# Designing a minibinder against a Mesorhizobium Mrr domain protein

The target was a restriction endonuclease type IV Mrr domain-containing protein from an unclassified Mesorhizobium, possibly a single domain of it.

Target sequence: MGRMKDMAIDLRNLEMDFIDLVGELFKRDGYRVTERSAEFFPGPGPDLAVSGPDGEQKIIELKLHRSERVPSALLRNAYEQLSEFISKRGAAGGLLVVTQPLVESHYSVISPANVELRGLMRE

Starting 80-residue minibinder: SYDIEVVVIPASLKDNEDVVELFIDIIIRFLKWLGKLKDKEMIEFFIEQFRKLLKKRGFSPERIEEIVKETKKRIEEAQQ

Modelled complex:
Amino acid sequence: MGRMKDMAIDLRNLEMDFIDLVGELFKRDGYRVTERSAEFFPGPGPDLAVSGPDGEQKIIELKLHRSERVPSALLRNAYEQLSEFISKRGAAGGLLVVTQPLVESHYSVISPANVELRGLMRE
Amino acid sequence: SYDIEVVVIPASLKDNEDVVELFIDIIIRFLKWLGKLKDKEMIEFFIEQFRKLLKKRGFSPERIEEIVKETKKRIEEAQQ
């Protein structure tokens, strides 16, 4: 049964909805949304940037991919882009969400000093 | 000087149910990253926002409540 609801969800709309949801959670926690770039590709800024009461900033990037494997170069570029966003704004940290299992070859492109790796291998 | 968290979610994004599972996983890890996984008020606020999102995307009321029930269960499991 291929109903309209199954066809109404596409990845880009869902990315925008997730960014909005995360923004609302931050606002509830006393943050202000200072940047949001969900519709423009390639956008010049992060998917979401928020600022806390003390001026603390956090940056969130969402890279949803349909393929079963993320090329190492793509993951490296996303990590470096997030690092640049954080550094230029003096943010306290950031979150990069990737929708594919990392394999052993991806470990070399992510700095372990500032990264908690989760779901690296699909069992 | 700063913390970057990388969250890798194994997902096939070919149907709506896989995407729902993706969202549940992302939100739980996000709440964990913020240290809000045990904040009952934040969790209830998330659930309300999640219901609105699912309604906007055309999920039936019955299906929404099934998803919310599963989301609450997985949040409880993550608290342990």

Throughout, labels such as L95 denote target residues, while binder residues are identified by position.

In the starting complex, the binder's first strand paired with the target strand running from G94 to Q100. Two binder helices covered a hydrophobic surface that included F18, L21, L25 and F26, bordered by the charged D17, E24, R28 and D29. All structures and binding changes described here were computational predictions, not laboratory measurements.

## Design 1

The mutations were V to M at position 7 and R to D at position 63. The strand valine hydrogen-bonded through its backbone to L96 and V98 and touched V97; the arginine had no stable target contact. With both mutations in place, predicted binding stayed level, and the starting design was retained.

Methionine preserved the strand pairing and also reached L95 and L120, while aspartate stayed off the interface. Position 7 apparently had room for a longer hydrophobic side chain.

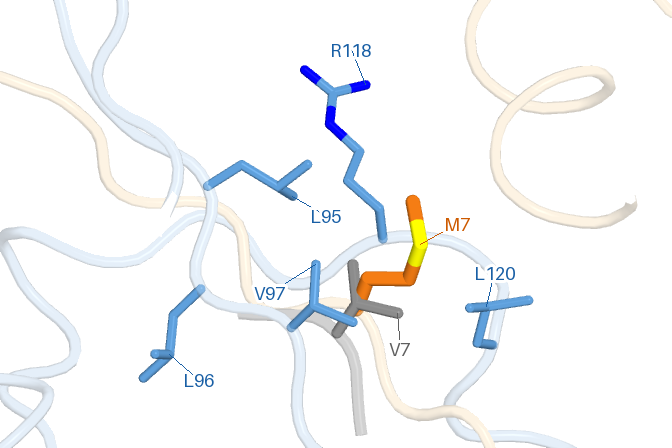
V to M at position 7 near L95, V97 and L120, with the old side chain gray, the new one orange and target residues blue. The close-ups each come from a single predicted structure, whose polar contacts are dashed; the description keeps to bonds found in a majority of the models.

## Design 2

This design combined V to I at position 8 with F to K at position 23. The valine touched L102 and made a backbone hydrogen bond with R118; the phenylalanine, in the first helix, lay against L14 and F18. Under these mutations, computed affinity went down, so neither was kept.

Isoleucine touched V98 and L102 but lacked the R118 bond, and backbone bonds to A92, Q100 and R66 disappeared elsewhere. Lysine formed a salt bridge with D17. Disturbed backbone bonding, or a charge placed beside hydrophobic residues, may have outweighed that bridge.

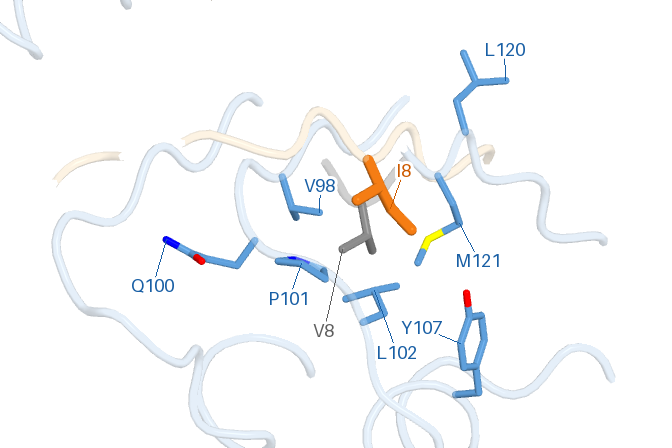
V to I at position 8, with V98, Q100 and L102.

## Design 3

Two first-helix residues changed: F to G at position 23 and W to Y at position 33. The phenylalanine touched L14 and F18, and the tryptophan rested on K58, I60, G94 and L95. One would have expected this variant to bind more tightly than the starting design, and it became the best design so far.

Glycine only grazed F18, which position 19 now contacted. Tyrosine packed against F26, K58 and L95 and hydrogen-bonded to K58. Its smaller ring may have fitted this partly polar patch better, though neither mutation was tested alone.

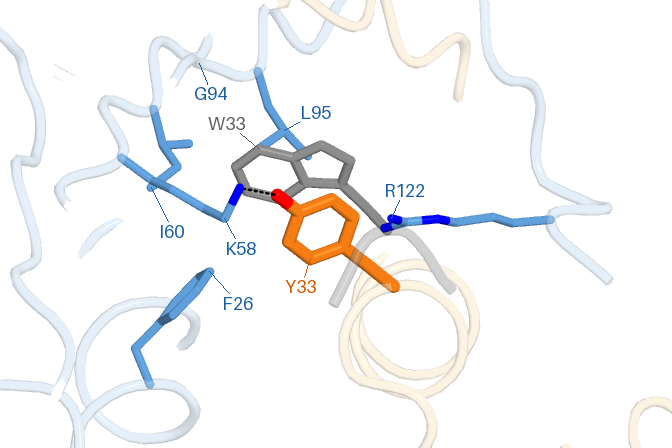
W to Y at position 33, with F26, K58, I60 and L95.

## Design 4

The mutations were E to Q at position 5 and F to Y at position 45. The glutamate paired through its backbone with G94 and L96 and touched L95; the second-helix phenylalanine lay on E24 and R28. In the model, the variant behaved as a binder equivalent to the best design so far, which was retained.

Glutamine preserved the strand contacts, suggesting that the charge was dispensable. Tyrosine added a hydrogen bond to E24, while position 33 lost its bond to K58. Such exposed bonds compete with water and may have been worth little.

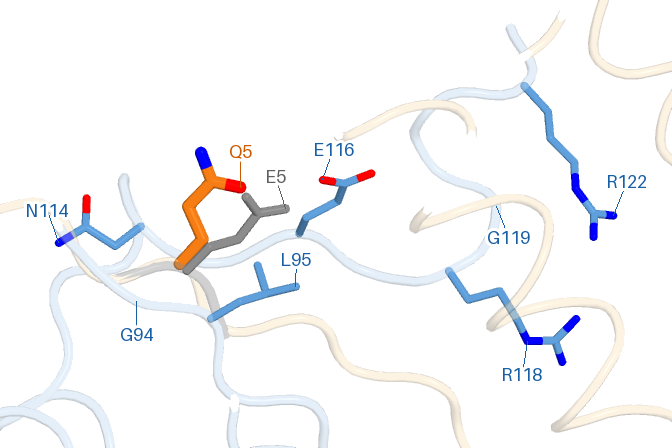
E to Q at position 5, with G94, L95 and E116.

## Design 5

This design carried L to A at position 34 and R to K at position 57. The leucine, in the first helix, contacted L25, F26, D29 and Y31; the second-helix arginine touched L14 and formed a salt bridge with D17. The substitutions reduced predicted affinity and were discarded.

Alanine merely brushed D29, and neighboring position 33 lost contact with L95. Lysine kept the salt bridge but no longer touched L14. Lost hydrophobic packing, at either position or both, was the likely cost.

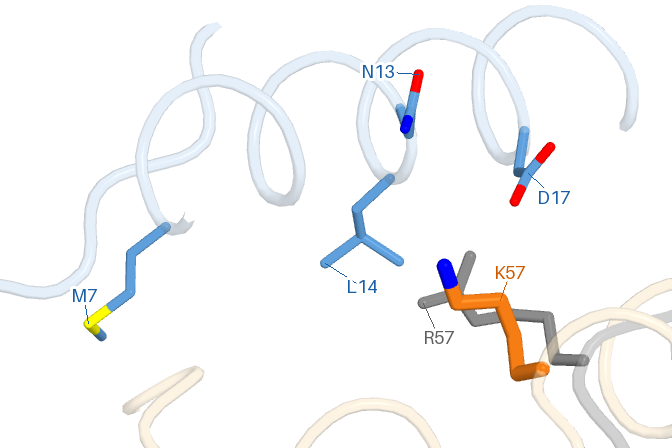
R to K at position 57, with N13, L14 and D17.

## Design 6

Two strand residues changed: E to D at position 5 and V to F at position 7. Their backbones bonded to G94, L96 and V98, and they packed against L95 and V97, respectively. The resulting complex was likely no tighter or looser than that of the best design so far, which stood.

All these contacts survived, and phenylalanine also reached L95 and E116. Together with designs 1 and 4, this suggested that these positions contributed mainly through backbone pairing.

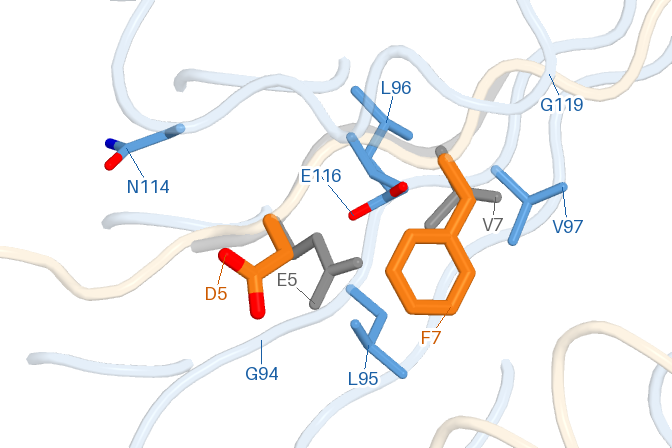
E to D at position 5 and V to F at position 7, alongside G94 through V97.

## Design 7

The mutations were D to N at position 3 and S to W at position 12. The strand aspartate bonded through its backbone to G94 and sat against the like-charged E116; the loop serine scarcely reached R66. With this pair in place, modelled binding fell, and both were dropped.

Asparagine kept the G94 bond, while tryptophan found no lasting partner. Positions 11 and 22 both lost contact with T99. The bulky ring may have disturbed the loop, offsetting any relief of charge repulsion.

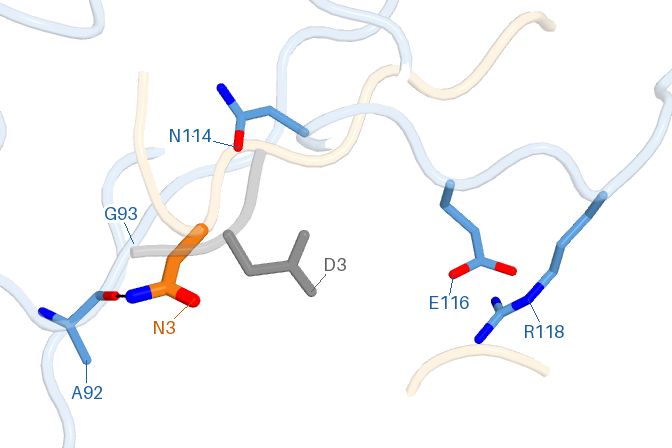
D to N at position 3, with A92, G93 and E116.

## Design 8

This design combined V to Y at position 6 with L to I at position 34. The strand valine touched I110 and L117, and the leucine contacted L25, F26, D29 and Y31. Under these mutations, predicted affinity went down sharply, so neither was kept.

Tyrosine touched L96 and L117, but isoleucine retained only D29, and position 42 lost L25. Isoleucine branches closer to the backbone than leucine and may have been unable to fill the same space. The large tyrosine could also have crowded the strand.

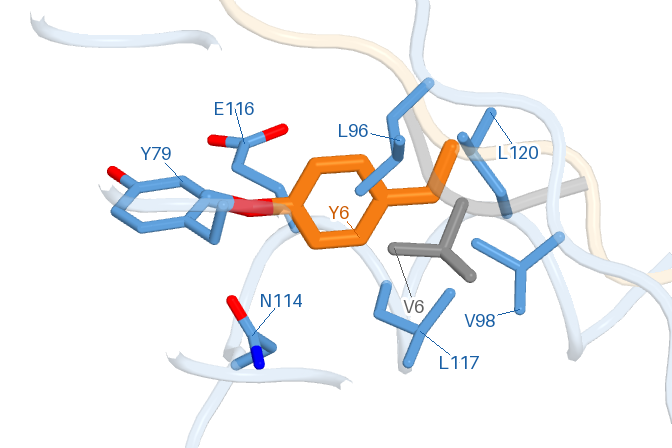
V to Y at position 6, with Y79, L96 and L117.

## Design 9

Here I to Y at position 9 accompanied L to I at position 34. The strand isoleucine touched V97 and bonded through its backbone to V98; the leucine again started against L25, F26, D29 and Y31. One would have expected this variant to bind far more weakly than the best design so far, and it was discarded.

Tyrosine kept the strand contacts and added a backbone bond to Q100. The new isoleucine only skimmed F26 and D29. Two large predicted losses now shared this mutation, implicating position 34, although a different tyrosine accompanied it each time.

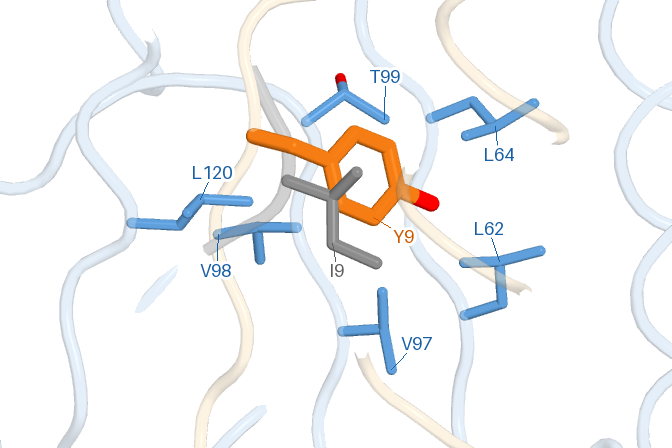
I to Y at position 9, with L62, L64, V97 and V98.

## Design 10

The mutations were Y to P at position 2 and F to A at position 46. The tyrosine, just before the strand, touched S83 and I86; the second-helix phenylalanine covered L21 and L25. The variant behaved computationally as an improved binder and became the best design so far.

Proline retained I86 and alanine retained L25. Meanwhile, position 45 gained contact with L25, and position 50 with L21. Removing a ring may have let the helix settle against these leucines, although proline might also have helped by stiffening the terminus.

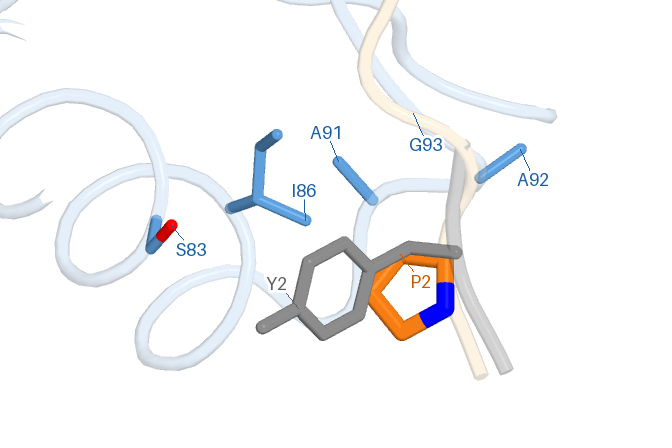
Y to P at position 2, with S83, I86 and A92.

## Design 11

Two first-helix residues changed: V to L at position 19 and F to V at position 30. The valine touched L14 and F18, while the phenylalanine reached V22, F26, I60, L95 and V97. The substitutions were neutral with respect to predicted affinity and were not adopted.

Leucine touched only L14, and the new valine only V22 and L25. The contacts did not explain why giving up so much packing cost so little.

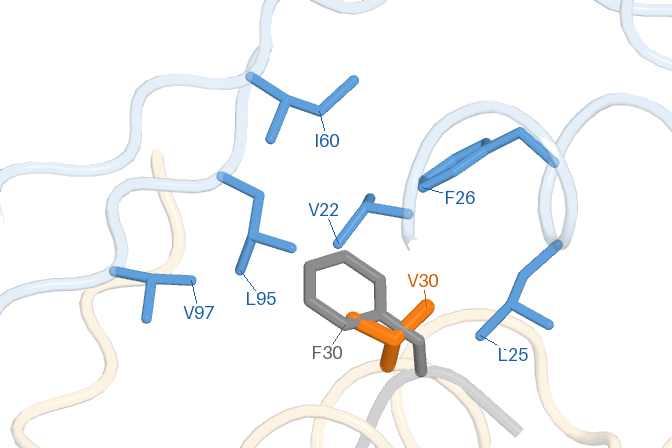
F to V at position 30, with V22, L25, F26, I60 and L95.

## Design 12

This design carried D to E at position 15 and R to Q at position 29. The loop aspartate had no persistent target contact, and the first-helix arginine just grazed L95. The complex was likely as tight as that of the best design so far, which remained in place.

Glutamate stayed clear of the target, and glutamine lightly touched R118, G119 and M121. Exchanging polar residues at the margin probably altered too little to matter.

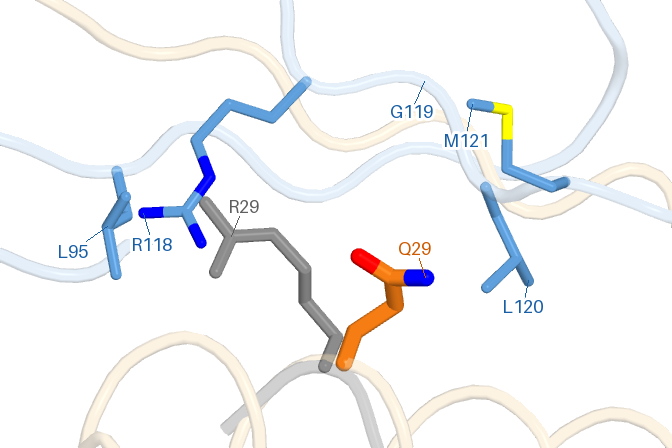
R to Q at position 29, with L95, R118, G119 and M121.

## Design 13

The mutations were Y to D at position 33 and F to R at position 45. The tyrosine packed against F26, K58 and L95, and the phenylalanine against E24, L25 and R28. With the two charges in place, predicted binding fell, and neither was carried forward.

Aspartate touched L117 instead, and position 30 lost I60 and V97. Arginine formed a salt bridge and a hydrogen bond with E24 but approached the like-charged R28. These interactions probably could not replace aromatic packing on the hydrophobic surface.

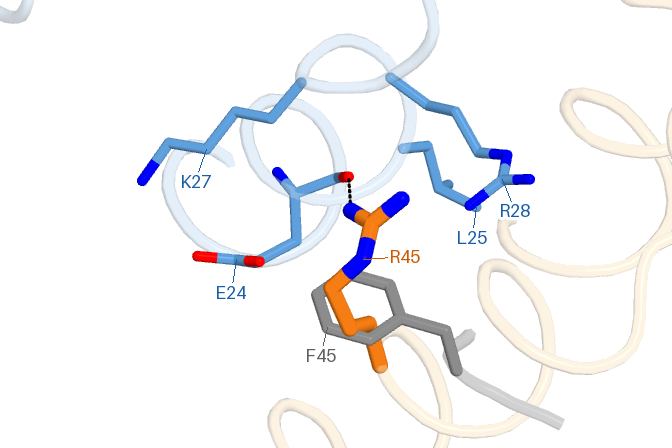
F to R at position 45, with E24, L25 and R28.

## Design 14

Two acidic first-helix residues changed: E to L at position 21 and D to Y at position 25. The glutamate brushed R122, and the aspartate formed a salt bridge with it. Under these mutations, computed affinity held steady, leaving the best design so far unchanged.

Leucine made no stable contact, and tyrosine only grazed M121. The salt bridge, near the end of the target chain, apparently contributed little.

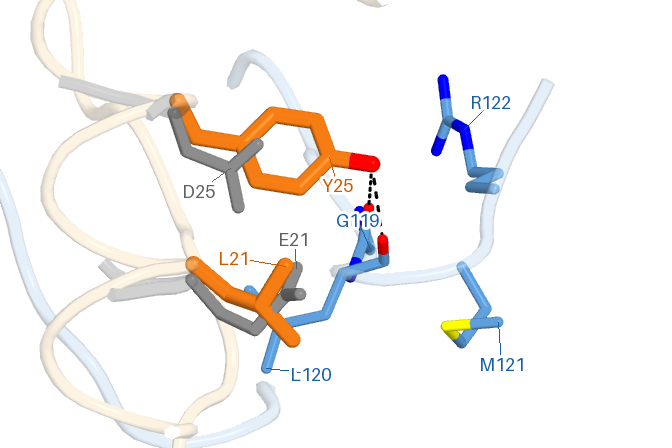
E to L at position 21 and D to Y at position 25, near M121 and R122.

## Design 15

This design combined L to D at position 13 with R to K at position 74. The loop leucine made a backbone hydrogen bond to R66; the third-helix arginine lay near the like-charged R122. One would have expected the variant to bind more weakly than the best design so far, and it was dropped.

Neither new residue held a target contact, and position 57 lost a salt bridge with D10. Replacing leucine with a charge may have shifted the loop away from R66.

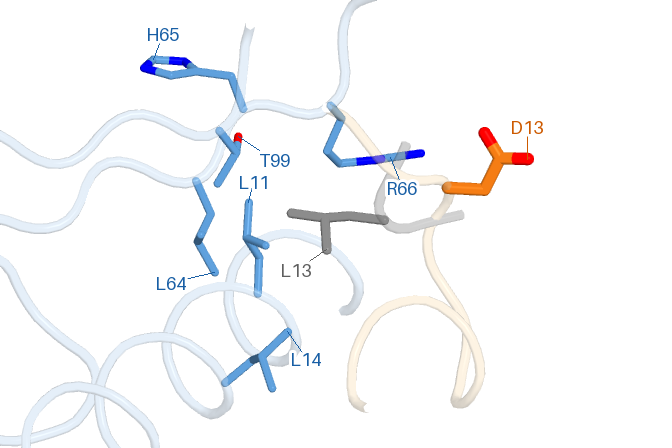
L to D at position 13, with L11, L14, L64 and R66.

## Design 16

The mutations were L to I at position 22 and M to F at position 42. The first-helix leucine touched F18, L64 and T99; the second-helix methionine touched L25 and R28. The variant was modelled as a binder equivalent to the best design so far and was not adopted.

Isoleucine gave up L64, while phenylalanine added D29. Both sites seemed to accept another hydrophobic shape. The D10 salt bridge disappeared here too, suggesting that its loss alone did not explain design 15.

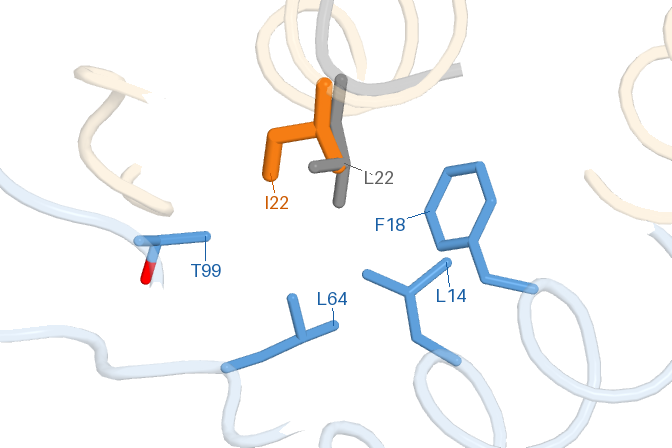
L to I at position 22, with F18, L64 and T99.

## Design 17

This design carried K to R at position 14 and R to V at position 29. The loop lysine only brushed R66, and the arginine grazed L95. The substitutions enhanced predicted affinity, making this the best design so far.

The new arginine lightly touched I9, and valine skimmed L95 and V97. Position 26 gained packing against L62. A small hydrophobic residue may have seated the helix better than arginine or glutamine had, but the sparse contacts left the cause uncertain.

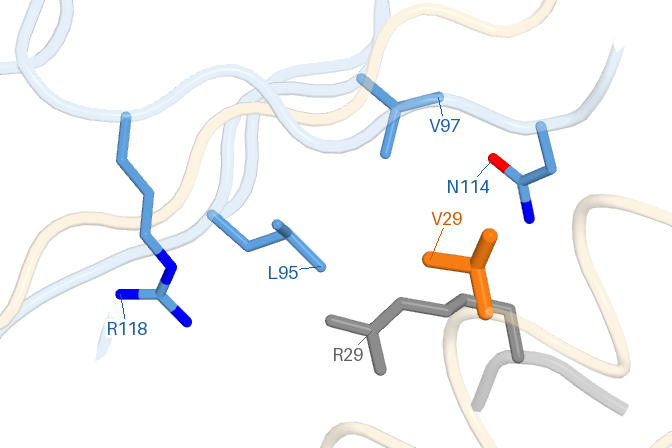
R to V at position 29, with L95, V97 and R118.

## Design 18

The mutations were D to S at position 3 and L to V at position 53. The aspartate paired through its backbone with A92 and G94; the second-helix leucine touched D17, F18 and L21. The complex was likely no different in strength from that of the best design so far, so neither was kept.

Serine preserved both backbone bonds, and valine retained D17 and F18. The tolerance of serine suggested that tryptophan, rather than loss of the aspartate, had been the liability in design 7.

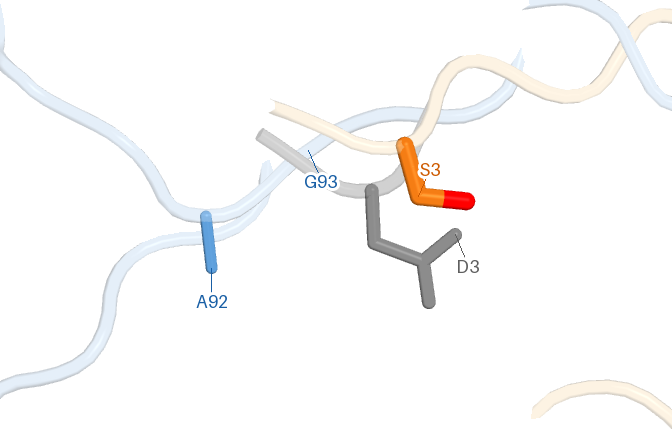
D to S at position 3, with A92 and G93.

## The overall best design

Design 17 was the overall best, with a confidently modelled interface and much stronger predicted binding than the starting design. It carried the mutations of designs 3, 10 and 17: P at position 2, R at 14, G at 23, V at 29, Y at 33 and A at 46.

Final sequence: SPDIEVVVIPASLRDNEDVVELGIDIIIVFLKYLGKLKDKEMIEFAIEQFRKLLKKRGFSPERIEEIVKETKKRIEEAQQ

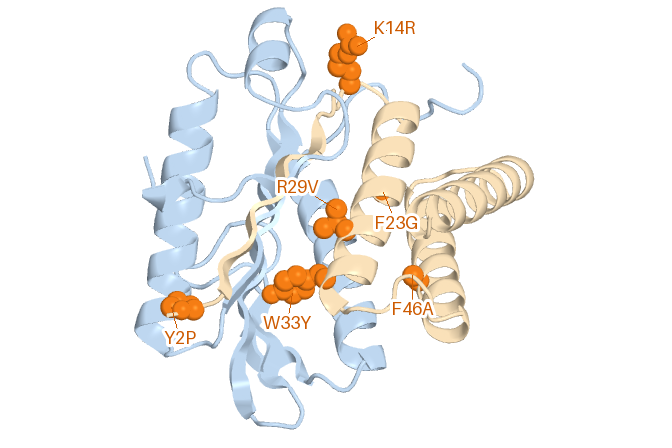
The final complex, with the target pale blue, the binder pale orange and side chains that differ from the start as orange spheres.

## What the predictions favored

The predictions favored a strand at positions 3 to 9 paired with the target's A92, G94, L96 and V98. Position 3 accepted aspartate or serine, position 5 several polar residues, and position 7 hydrophobic residues of various sizes.

On the helices, they favored leucine at position 34 against L25 and F26, with aromatic residues at 33, beside K58 and L95, and at 45, over E24 and R28. Hydrophobic residues at 19, 22, 30, 42 and 53 completed the interface with some freedom of shape, while basic residues at 56 and 57 met D17. Leucine at 13 appeared to hold the loop near R66.

More bulk was not generally favored: every predicted gain involved smaller side chains, including those at 23, 29 and 46. The choices to avoid were isoleucine or alanine at 34, charges at 13, 23, 33 and 45, and large rings at 6, 9 and 12. Because mutations came in pairs, each individual preference remained an inference.